The target was a TipAS antibiotic-recognition domain-containing protein from Lachnospiraceae.

Target sequence: MKNGKKHYIKTVSSEEMQKGYAKVVEWYGGKEQFLSVANNPISKEAAESYNQQFDNLLYKLAAKKVCSPDSSEVRELVSEYGFLMKQLSQIKKEHGLMVAQAQYYRNEKIKPMIDEKYGNGTAEFFAQAFEAFYKDK

Starting binder, a nanobody numbered sequentially: QVQLVESGGGLVRPGGSLRLSCAASGSILRFSGMGWYRQAPGKQRELVARITIFFTTFYADSVKGRFTISRDNAKNAVYLQMNSLKPEDTAVYYCNADLLGNPDIDYWGQGTQVTVSS

Backbone model:
């Protein structure tokens, strides 16, 4: 196929943009909360520190894959992850974002990447663990 | 409107370094998963590195330890630091971004050529 202008510039329709925006706003619990996070960027050093802390927690969680996703050990790790997410995002309630993250782990484009990094079946295990912890909150 | 603009490609000798940049228009894209893919002539486009909206990073095995992906949410940009470059790294490198964290809707930049040759 030819190298048209589509390969160099891609336009997102107004409808697609509004749907994506609405979904992200829902994840953060409202437009005001979303904009607060979007307009308050963290430093490079803090971002690197958070990345390492999240990665460490996910490896620990992956190591518990043989346990029930609702076990006390798994719930402790999920609670730690949620607390860290709350600190990073400066949100009051992390429930919506953490549930959205569970759905993200099940996405067909994302799931193979998670499983390659953390082990087979891990994306689904993460999703189940996050859902189990936040199901009643 | 969303546009991805890559820069930083070029010709470099084996063992050299390059830093690719991908700037996205519009602040709302800071909530997108972003990454780098590459395609050599006659080959399929392959993942090089990706960073999610939740700061999780992924690397192709062939580049682990040599390449580092990072993002600057304030500038709505993603970077690929490429060290210890090999002739096998020669390809067109493409930036990719998910629409606001929705991996089912994504878009590509135009690509930047990286050539590793004596």

All structures and binding effects described here, however plausible, were computed rather than measured.

The first candidate changed binder asparagine 102 to tryptophan, in CDR3. With this change included, the binder was predicted to fall far short of the starting design. Asn102 had only grazed target Lys23, and the variant could not be placed reliably on the target. The large indole may have been hard to accommodate.

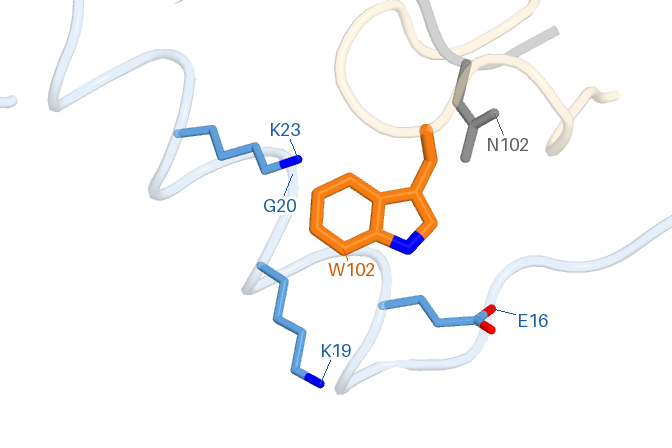
Asparagine 102 to tryptophan near target Glu16, Lys19 and Lys23, with the old side chain gray, the new one orange and target residues blue. The close-ups each come from a single predicted structure, whose polar contacts are dashed; the discussion ignores those that don't recur across predictions.

Changing isoleucine 53 to leucine and phenylalanine 54 to methionine, in CDR2, was predicted to be neutral for binding. Position 53 exchanged packing on target Trp27 for a marginal contact with Leu88. Binder Phe54 had lain against target Met85, Leu97, Gln101 and Tyr104, whereas Met54 met the target's Phe54, Met85 and Leu88. One set of largely nonpolar contacts apparently substituted for another, and the starting design was retained.

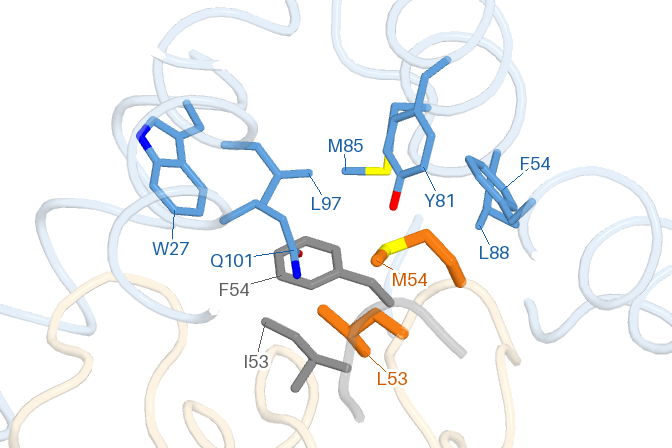
Isoleucine 53 to leucine and phenylalanine 54 to methionine, with target Trp27, Phe54, Met85 and Leu88.

For binder phenylalanine 54 to arginine, modelling indicated severely impaired binding. No dependable pose emerged. The original ring had occupied mostly hydrophobic surroundings, where burying a charged guanidinium group would probably be costly.

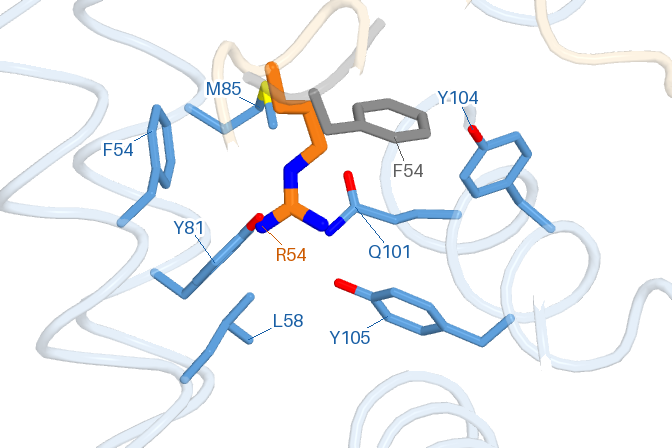
Phenylalanine 54 to arginine, overlaid on the earlier pose, with target Phe54, Tyr81, Met85 and Tyr104.

The candidate changing glycine 101 to isoleucine, in CDR3, performed worse in the predictions than the starting design. Gly101 had made only glancing contact with target Trp27 and Tyr104, and the variant's placement was uncertain. The loop may have needed glycine's small size or backbone freedom.

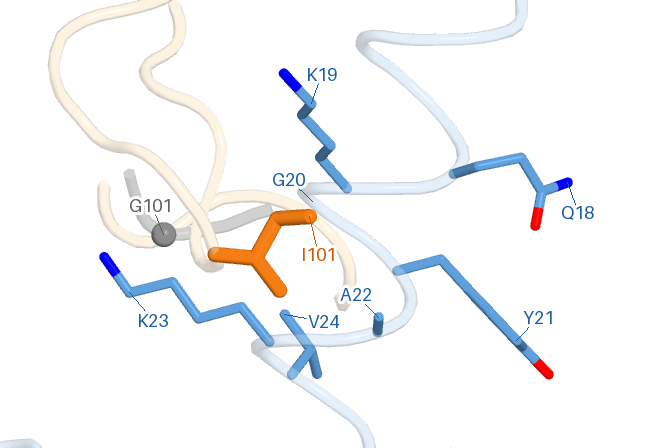
Glycine 101 to isoleucine, overlaid on the earlier pose, with target Gly20, Tyr21, Lys23 and Val24.

When serine 32 to glycine in CDR1 and aspartate 106 to glutamate in CDR3 were included, the binder was expected to underperform the starting design by a wide margin. Ser32 had no persistent target contact, but Asp106 had formed a backbone hydrogen bond to target Lys10 and a salt bridge with Lys109. Without a reliable pose or separate variants, a looser CDR1 and a longer acidic side chain both remained possible causes.

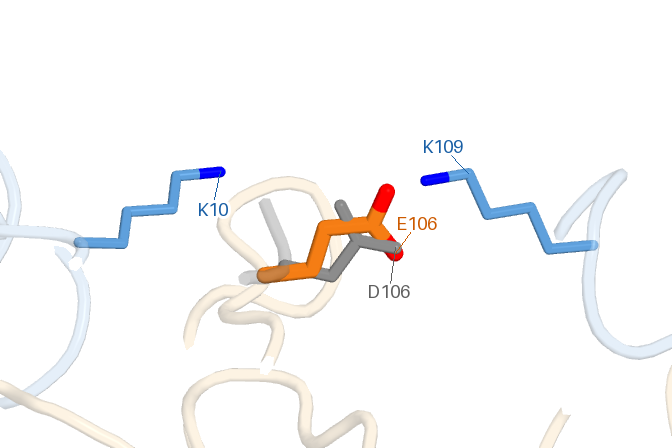
Aspartate 106 to glutamate, overlaid on the earlier pose, with target Lys10 and Lys109.

Applied to CDR3, aspartate 104 to glutamine was predicted to be detrimental to binding. Asp104 had hydrogen-bonded to target Asn107, and the variant had no well-defined binding mode. Glutamine can also form hydrogen bonds, so aspartate's shorter reach or its negative charge near target Lys109 may have mattered.

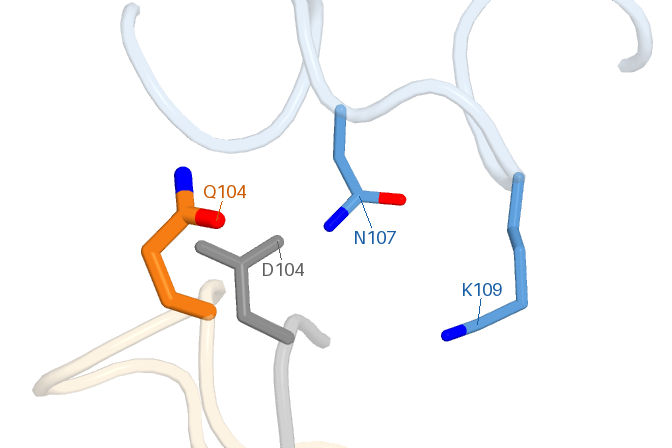
Aspartate 104 to glutamine, with target Asn107 and Lys109.

The model's output for binder phenylalanine 54 to isoleucine was improved binding. Ile54 kept the contact with target Met85 and exchanged Leu97, Gln101 and Tyr104 for the target's Phe54, Tyr81 and Leu88. Binder Arg30 also gained a hydrogen bond to the backbone of target Asn40. Methionine had reached much the same patch without benefit, albeit alongside a second change, which suggested that isoleucine's compact, branched shape counted as well as its hydrophobicity. This candidate became the best design so far.

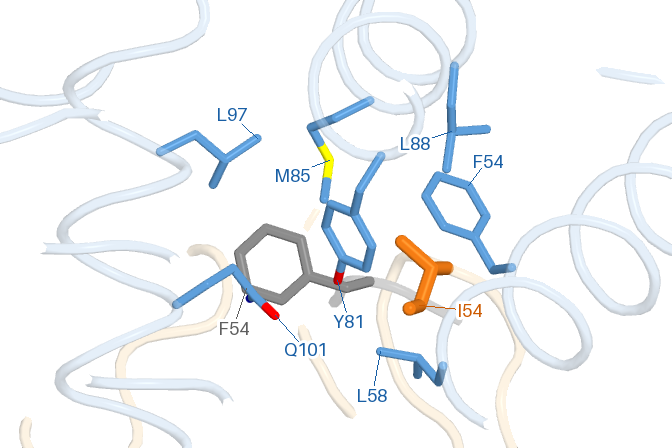
Phenylalanine 54 to isoleucine, with target Phe54, Tyr81, Met85 and Leu88.

A candidate combining arginine 30 to threonine, in CDR1, with the reversal of isoleucine 54 to phenylalanine was predicted to perform worse than the best design so far. Arg30 had hydrogen-bonded to the target backbone at Val37 and Asn40, whereas Thr30 rested on target Met17 in a shifted pose. The restored phenylalanine met target Leu88 and Ser89, leaving most of the patch that isoleucine had covered. Because an earlier gain was also undone, the loss could not be assigned to threonine alone.

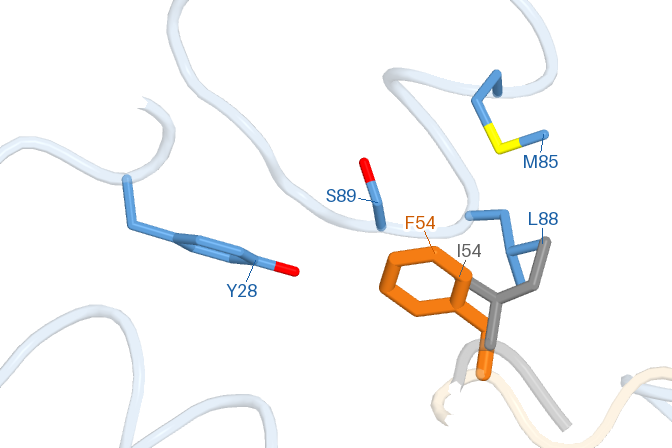
Isoleucine 54 to phenylalanine, with the old binder overlaid on the new pose, near target Met85, Leu88 and Ser89.

With arginine 30 to glycine and isoleucine 54 to phenylalanine, the binder was expected to trail the best design so far. The pose moved again. Gly30, lacking a side chain to reach the target backbone, only brushed target Met17, Gly20 and Tyr21, while binder Phe54 lay against target Leu88, Ser89 and Leu97. Binder Phe31 left target Tyr28 and Phe34 for Met17. Either change could have driven the rearrangement.

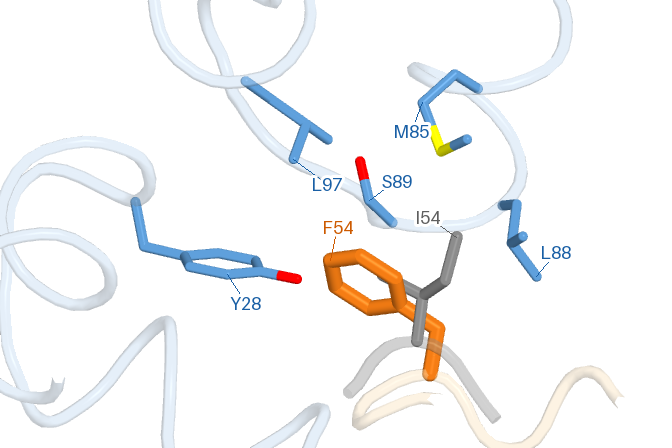
Isoleucine 54 to phenylalanine, with the old binder overlaid on the new pose, near target Leu88, Ser89 and Leu97.

Together, serine 27 to threonine in CDR1 and leucine 100 to phenylalanine in CDR3 were predicted to benefit binding. Leu100 had contacted target Val24 and Trp27, while Phe100 spread across Met17, Gly20, Tyr21 and Val24. A helical glycine leaves a shallow hollow that can suit a flat ring. Position 27 went from faint contacts with target Leu35, Ala38 and Asn39 to none that persisted, so phenylalanine seemed the likelier contributor, although neither change was tested alone. Both were carried forward.

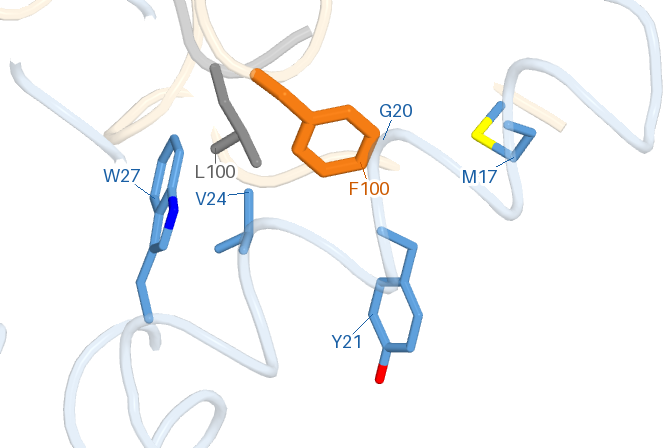
Leucine 100 to phenylalanine, with target Met17, Gly20, Tyr21, Val24 and Trp27.

Modelling of binder serine 32 to glutamate gave greatly impaired binding. Serine had made no lasting target contact, whereas Glu32 lay against target Tyr104 in an altered pose. Binder Arg30 lost its hydrogen bonds to target Val37 and Asn40, and binder Arg50 approached the like charge of target Lys109. Accommodating a longer, charged side chain apparently displaced more useful interactions.

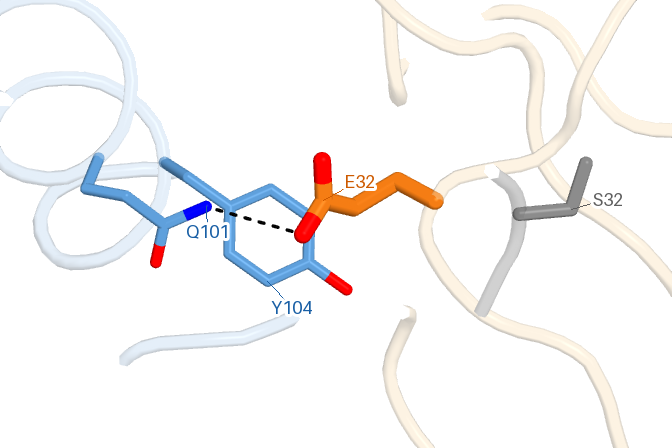
Serine 32 to glutamate, with target Gln101 and Tyr104.

The candidate with arginine 30 to tyrosine and phenylalanine 31 to isoleucine fared far worse in the predictions than the best design so far. In that design, Arg30 hydrogen-bonded to the target backbone at Val37, Asn40 and Leu88, and Phe31 nestled against target Tyr28, Phe34 and Ala38. The variant could not be positioned with confidence. Tyrosine cannot match arginine's array of hydrogen-bond donors, and isoleucine lacks an aromatic face, so either may have weakened the hold of CDR1.

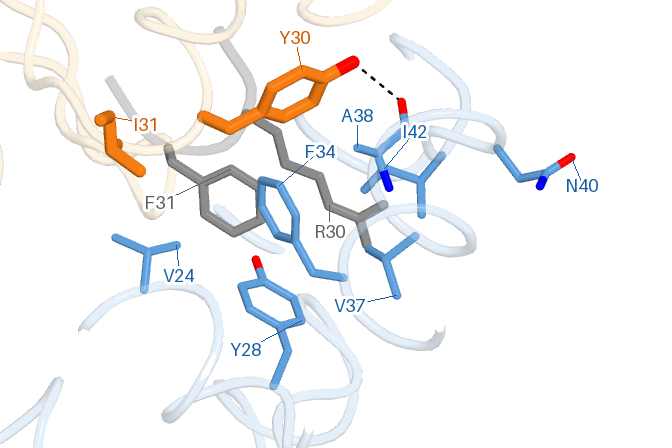
Arginine 30 to tyrosine and phenylalanine 31 to isoleucine, with target Tyr28, Phe34, Val37 and Asn40.

Carrying serine 32 to glutamate and, in CDR3, leucine 99 to lysine, the binder was predicted to lag far behind the best design so far. Leu99 had rested on target Met17, but Lys99 found no steady partner. Glu32 again met target Tyr104 as the pose shifted, with the same loss of binder Arg30 hydrogen bonds. Glutamate alone had produced a large decline, leaving the cost of lysine unclear.

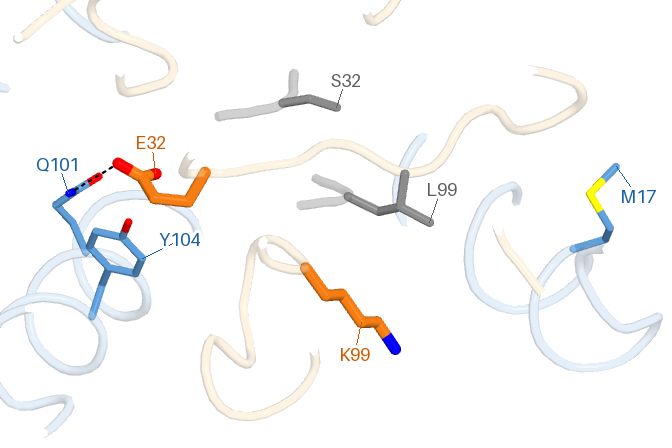
Serine 32 to glutamate and leucine 99 to lysine, with target Met17, Gln101 and Tyr104.

Applied to the binder, arginine 30 to isoleucine and isoleucine 53 to leucine were predicted to be highly detrimental. No trustworthy pose was obtained. Ile53 had only skimmed target Leu88 and Gln101, whereas Arg30 had supplied hydrogen bonds to the target backbone that a hydrocarbon side chain cannot make. Their removal was the more plausible cause, though it was not isolated.

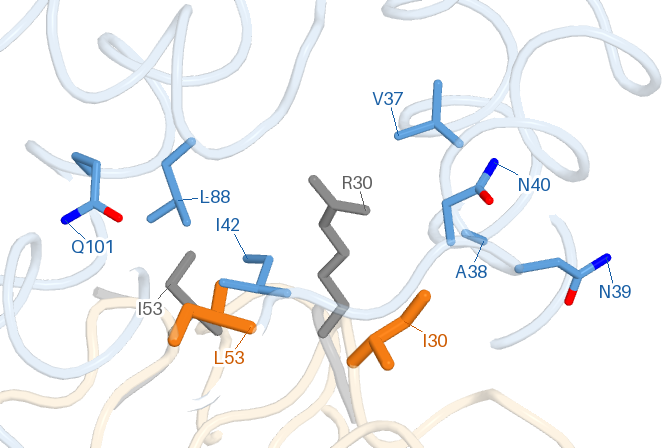
Arginine 30 to isoleucine and isoleucine 53 to leucine, overlaid on the earlier pose, with target Val37, Asn40, Leu88 and Gln101.

For serine 32 to glutamate with isoleucine 53 to leucine, the computed result was much weaker binding. In a displaced pose, Glu32 hydrogen-bonded to target Tyr28 and Leu53 lay against target Phe34 and Ala38. These contacts apparently did not compensate for what was lost, including the bonds from binder Arg30 to target Val37 and Asn40, which disappeared in every candidate carrying Glu32.

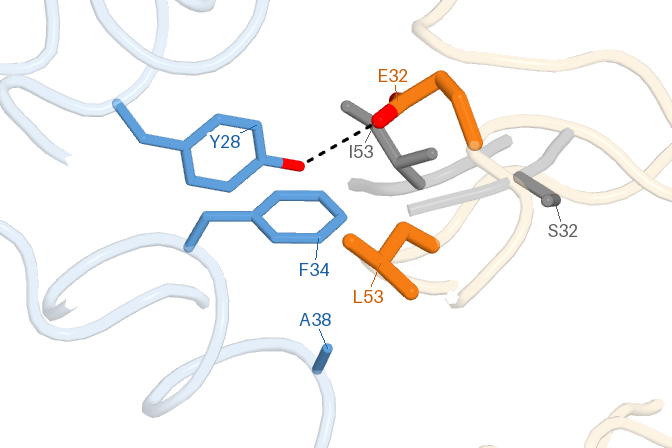
Serine 32 to glutamate and isoleucine 53 to leucine, with the old binder overlaid on the new pose, near target Tyr28, Phe34 and Ala38.

The CDR3 candidate with proline 103 to leucine and aspartate 106 to glutamate was modelled as performing far worse than the best design so far. Pro103 had fitted against target Tyr104, Asn107 and Ile110 and made a backbone hydrogen bond to Lys109, but Leu103 retained only Asn107. Glu106 preserved the salt bridge to target Lys109, yet the pose shifted and binder Ile54 lost target Leu88. Proline's rigid ring may have been needed to shape the loop, although Glu106 had now appeared in two poor candidates and could also have contributed.

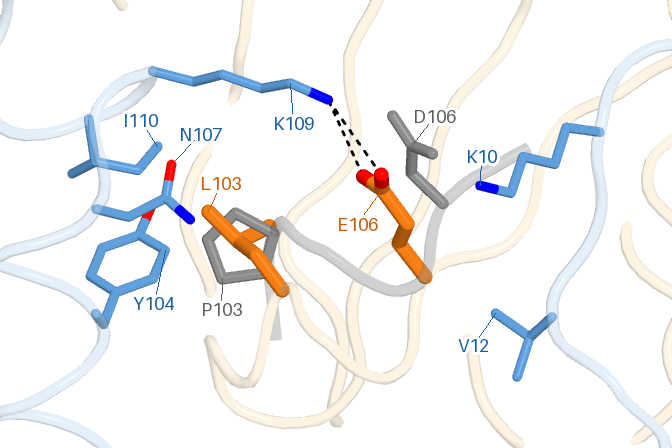
Proline 103 to leucine and aspartate 106 to glutamate, with target Tyr104, Asn107, Lys109 and Ile110.

With isoleucine 53 to leucine in CDR2 and tyrosine 107 to phenylalanine in CDR3, the binder was predicted to outbind the best design so far. Leu53 settled against target Tyr104, replacing isoleucine's marginal contacts. Position 107, without its hydroxyl, moved from target Val12 to Met17. Binder Phe31 gained target Val24 and Ser89 while losing Ala38, and binder Arg30 gave up its bond to target Asn40. Better nonpolar packing may have outweighed these losses. Leu53 had also occurred in neutral and poor combinations, so the gain could be credited only to the pair, and both changes were kept.

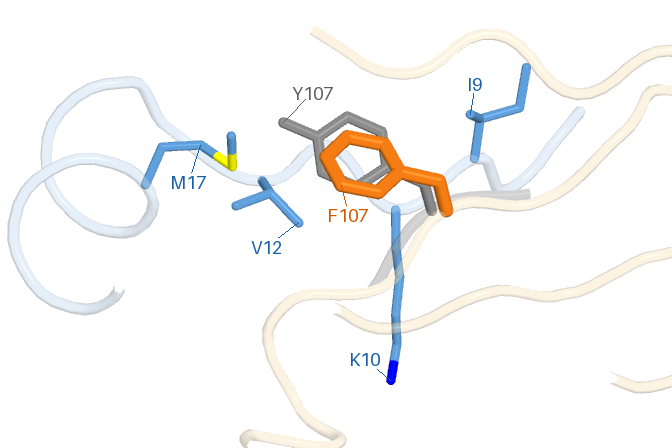
Tyrosine 107 to phenylalanine, with target Ile9, Lys10, Val12 and Met17.

This candidate was the best overall, with a confidently modelled interface and predicted binding far better than that of the starting design. It carried serine 27 to threonine, isoleucine 53 to leucine, phenylalanine 54 to isoleucine, leucine 100 to phenylalanine and tyrosine 107 to phenylalanine.

Final sequence: QVQLVESGGGLVRPGGSLRLSCAASGTILRFSGMGWYRQAPGKQRELVARITLIFTTFYADSVKGRFTISRDNAKNAVYLQMNSLKPEDTAVYYCNADLFGNPDIDFWGQGTQVTVSS

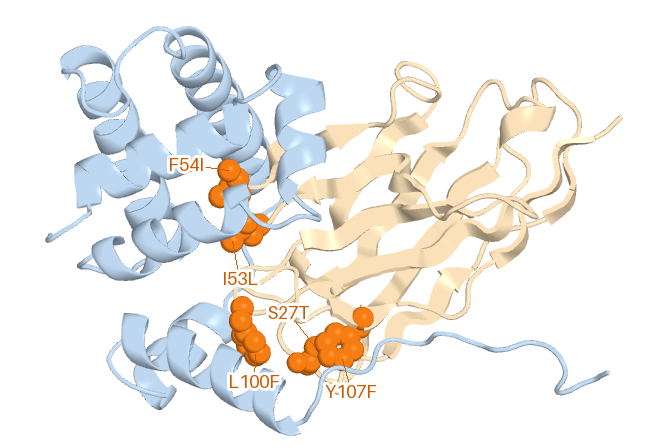
The whole final complex, with the target pale blue, the binder pale orange and side chains that differ from the start as orange spheres.

Against this target, the predictions favored refining hydrophobic shape while preserving polar anchors. At binder position 54 they preferred a branched aliphatic side chain against target Phe54, Tyr81, Met85 and Leu88, the only gain traced to a single change. Nearby, the unchanged binder Phe55 engaged target Tyr50 and Leu88, and binder Phe58 covered target Met113, Ile114 and Tyr118. As parts of paired changes, the predictions also favored an aromatic ring at position 100 over target Gly20, phenylalanine at 107 joining binder Leu99 on target Met17, and leucine at 53 against target Tyr104.

The favored designs kept arginine at position 30 for hydrogen bonds to the target backbone, an aromatic residue at 31, small residues at 32 and 101, proline at 103, and aspartates at 104 and 106 facing target Asn107 and Lys109. The evidence for positions 30, 31, 103 and 106 came only from combined changes. The predictions most clearly disfavored arginine at 54, glutamate at 32 and tryptophan at 102, the last two suggesting that a position with little target contact need not have room for added charge or bulk.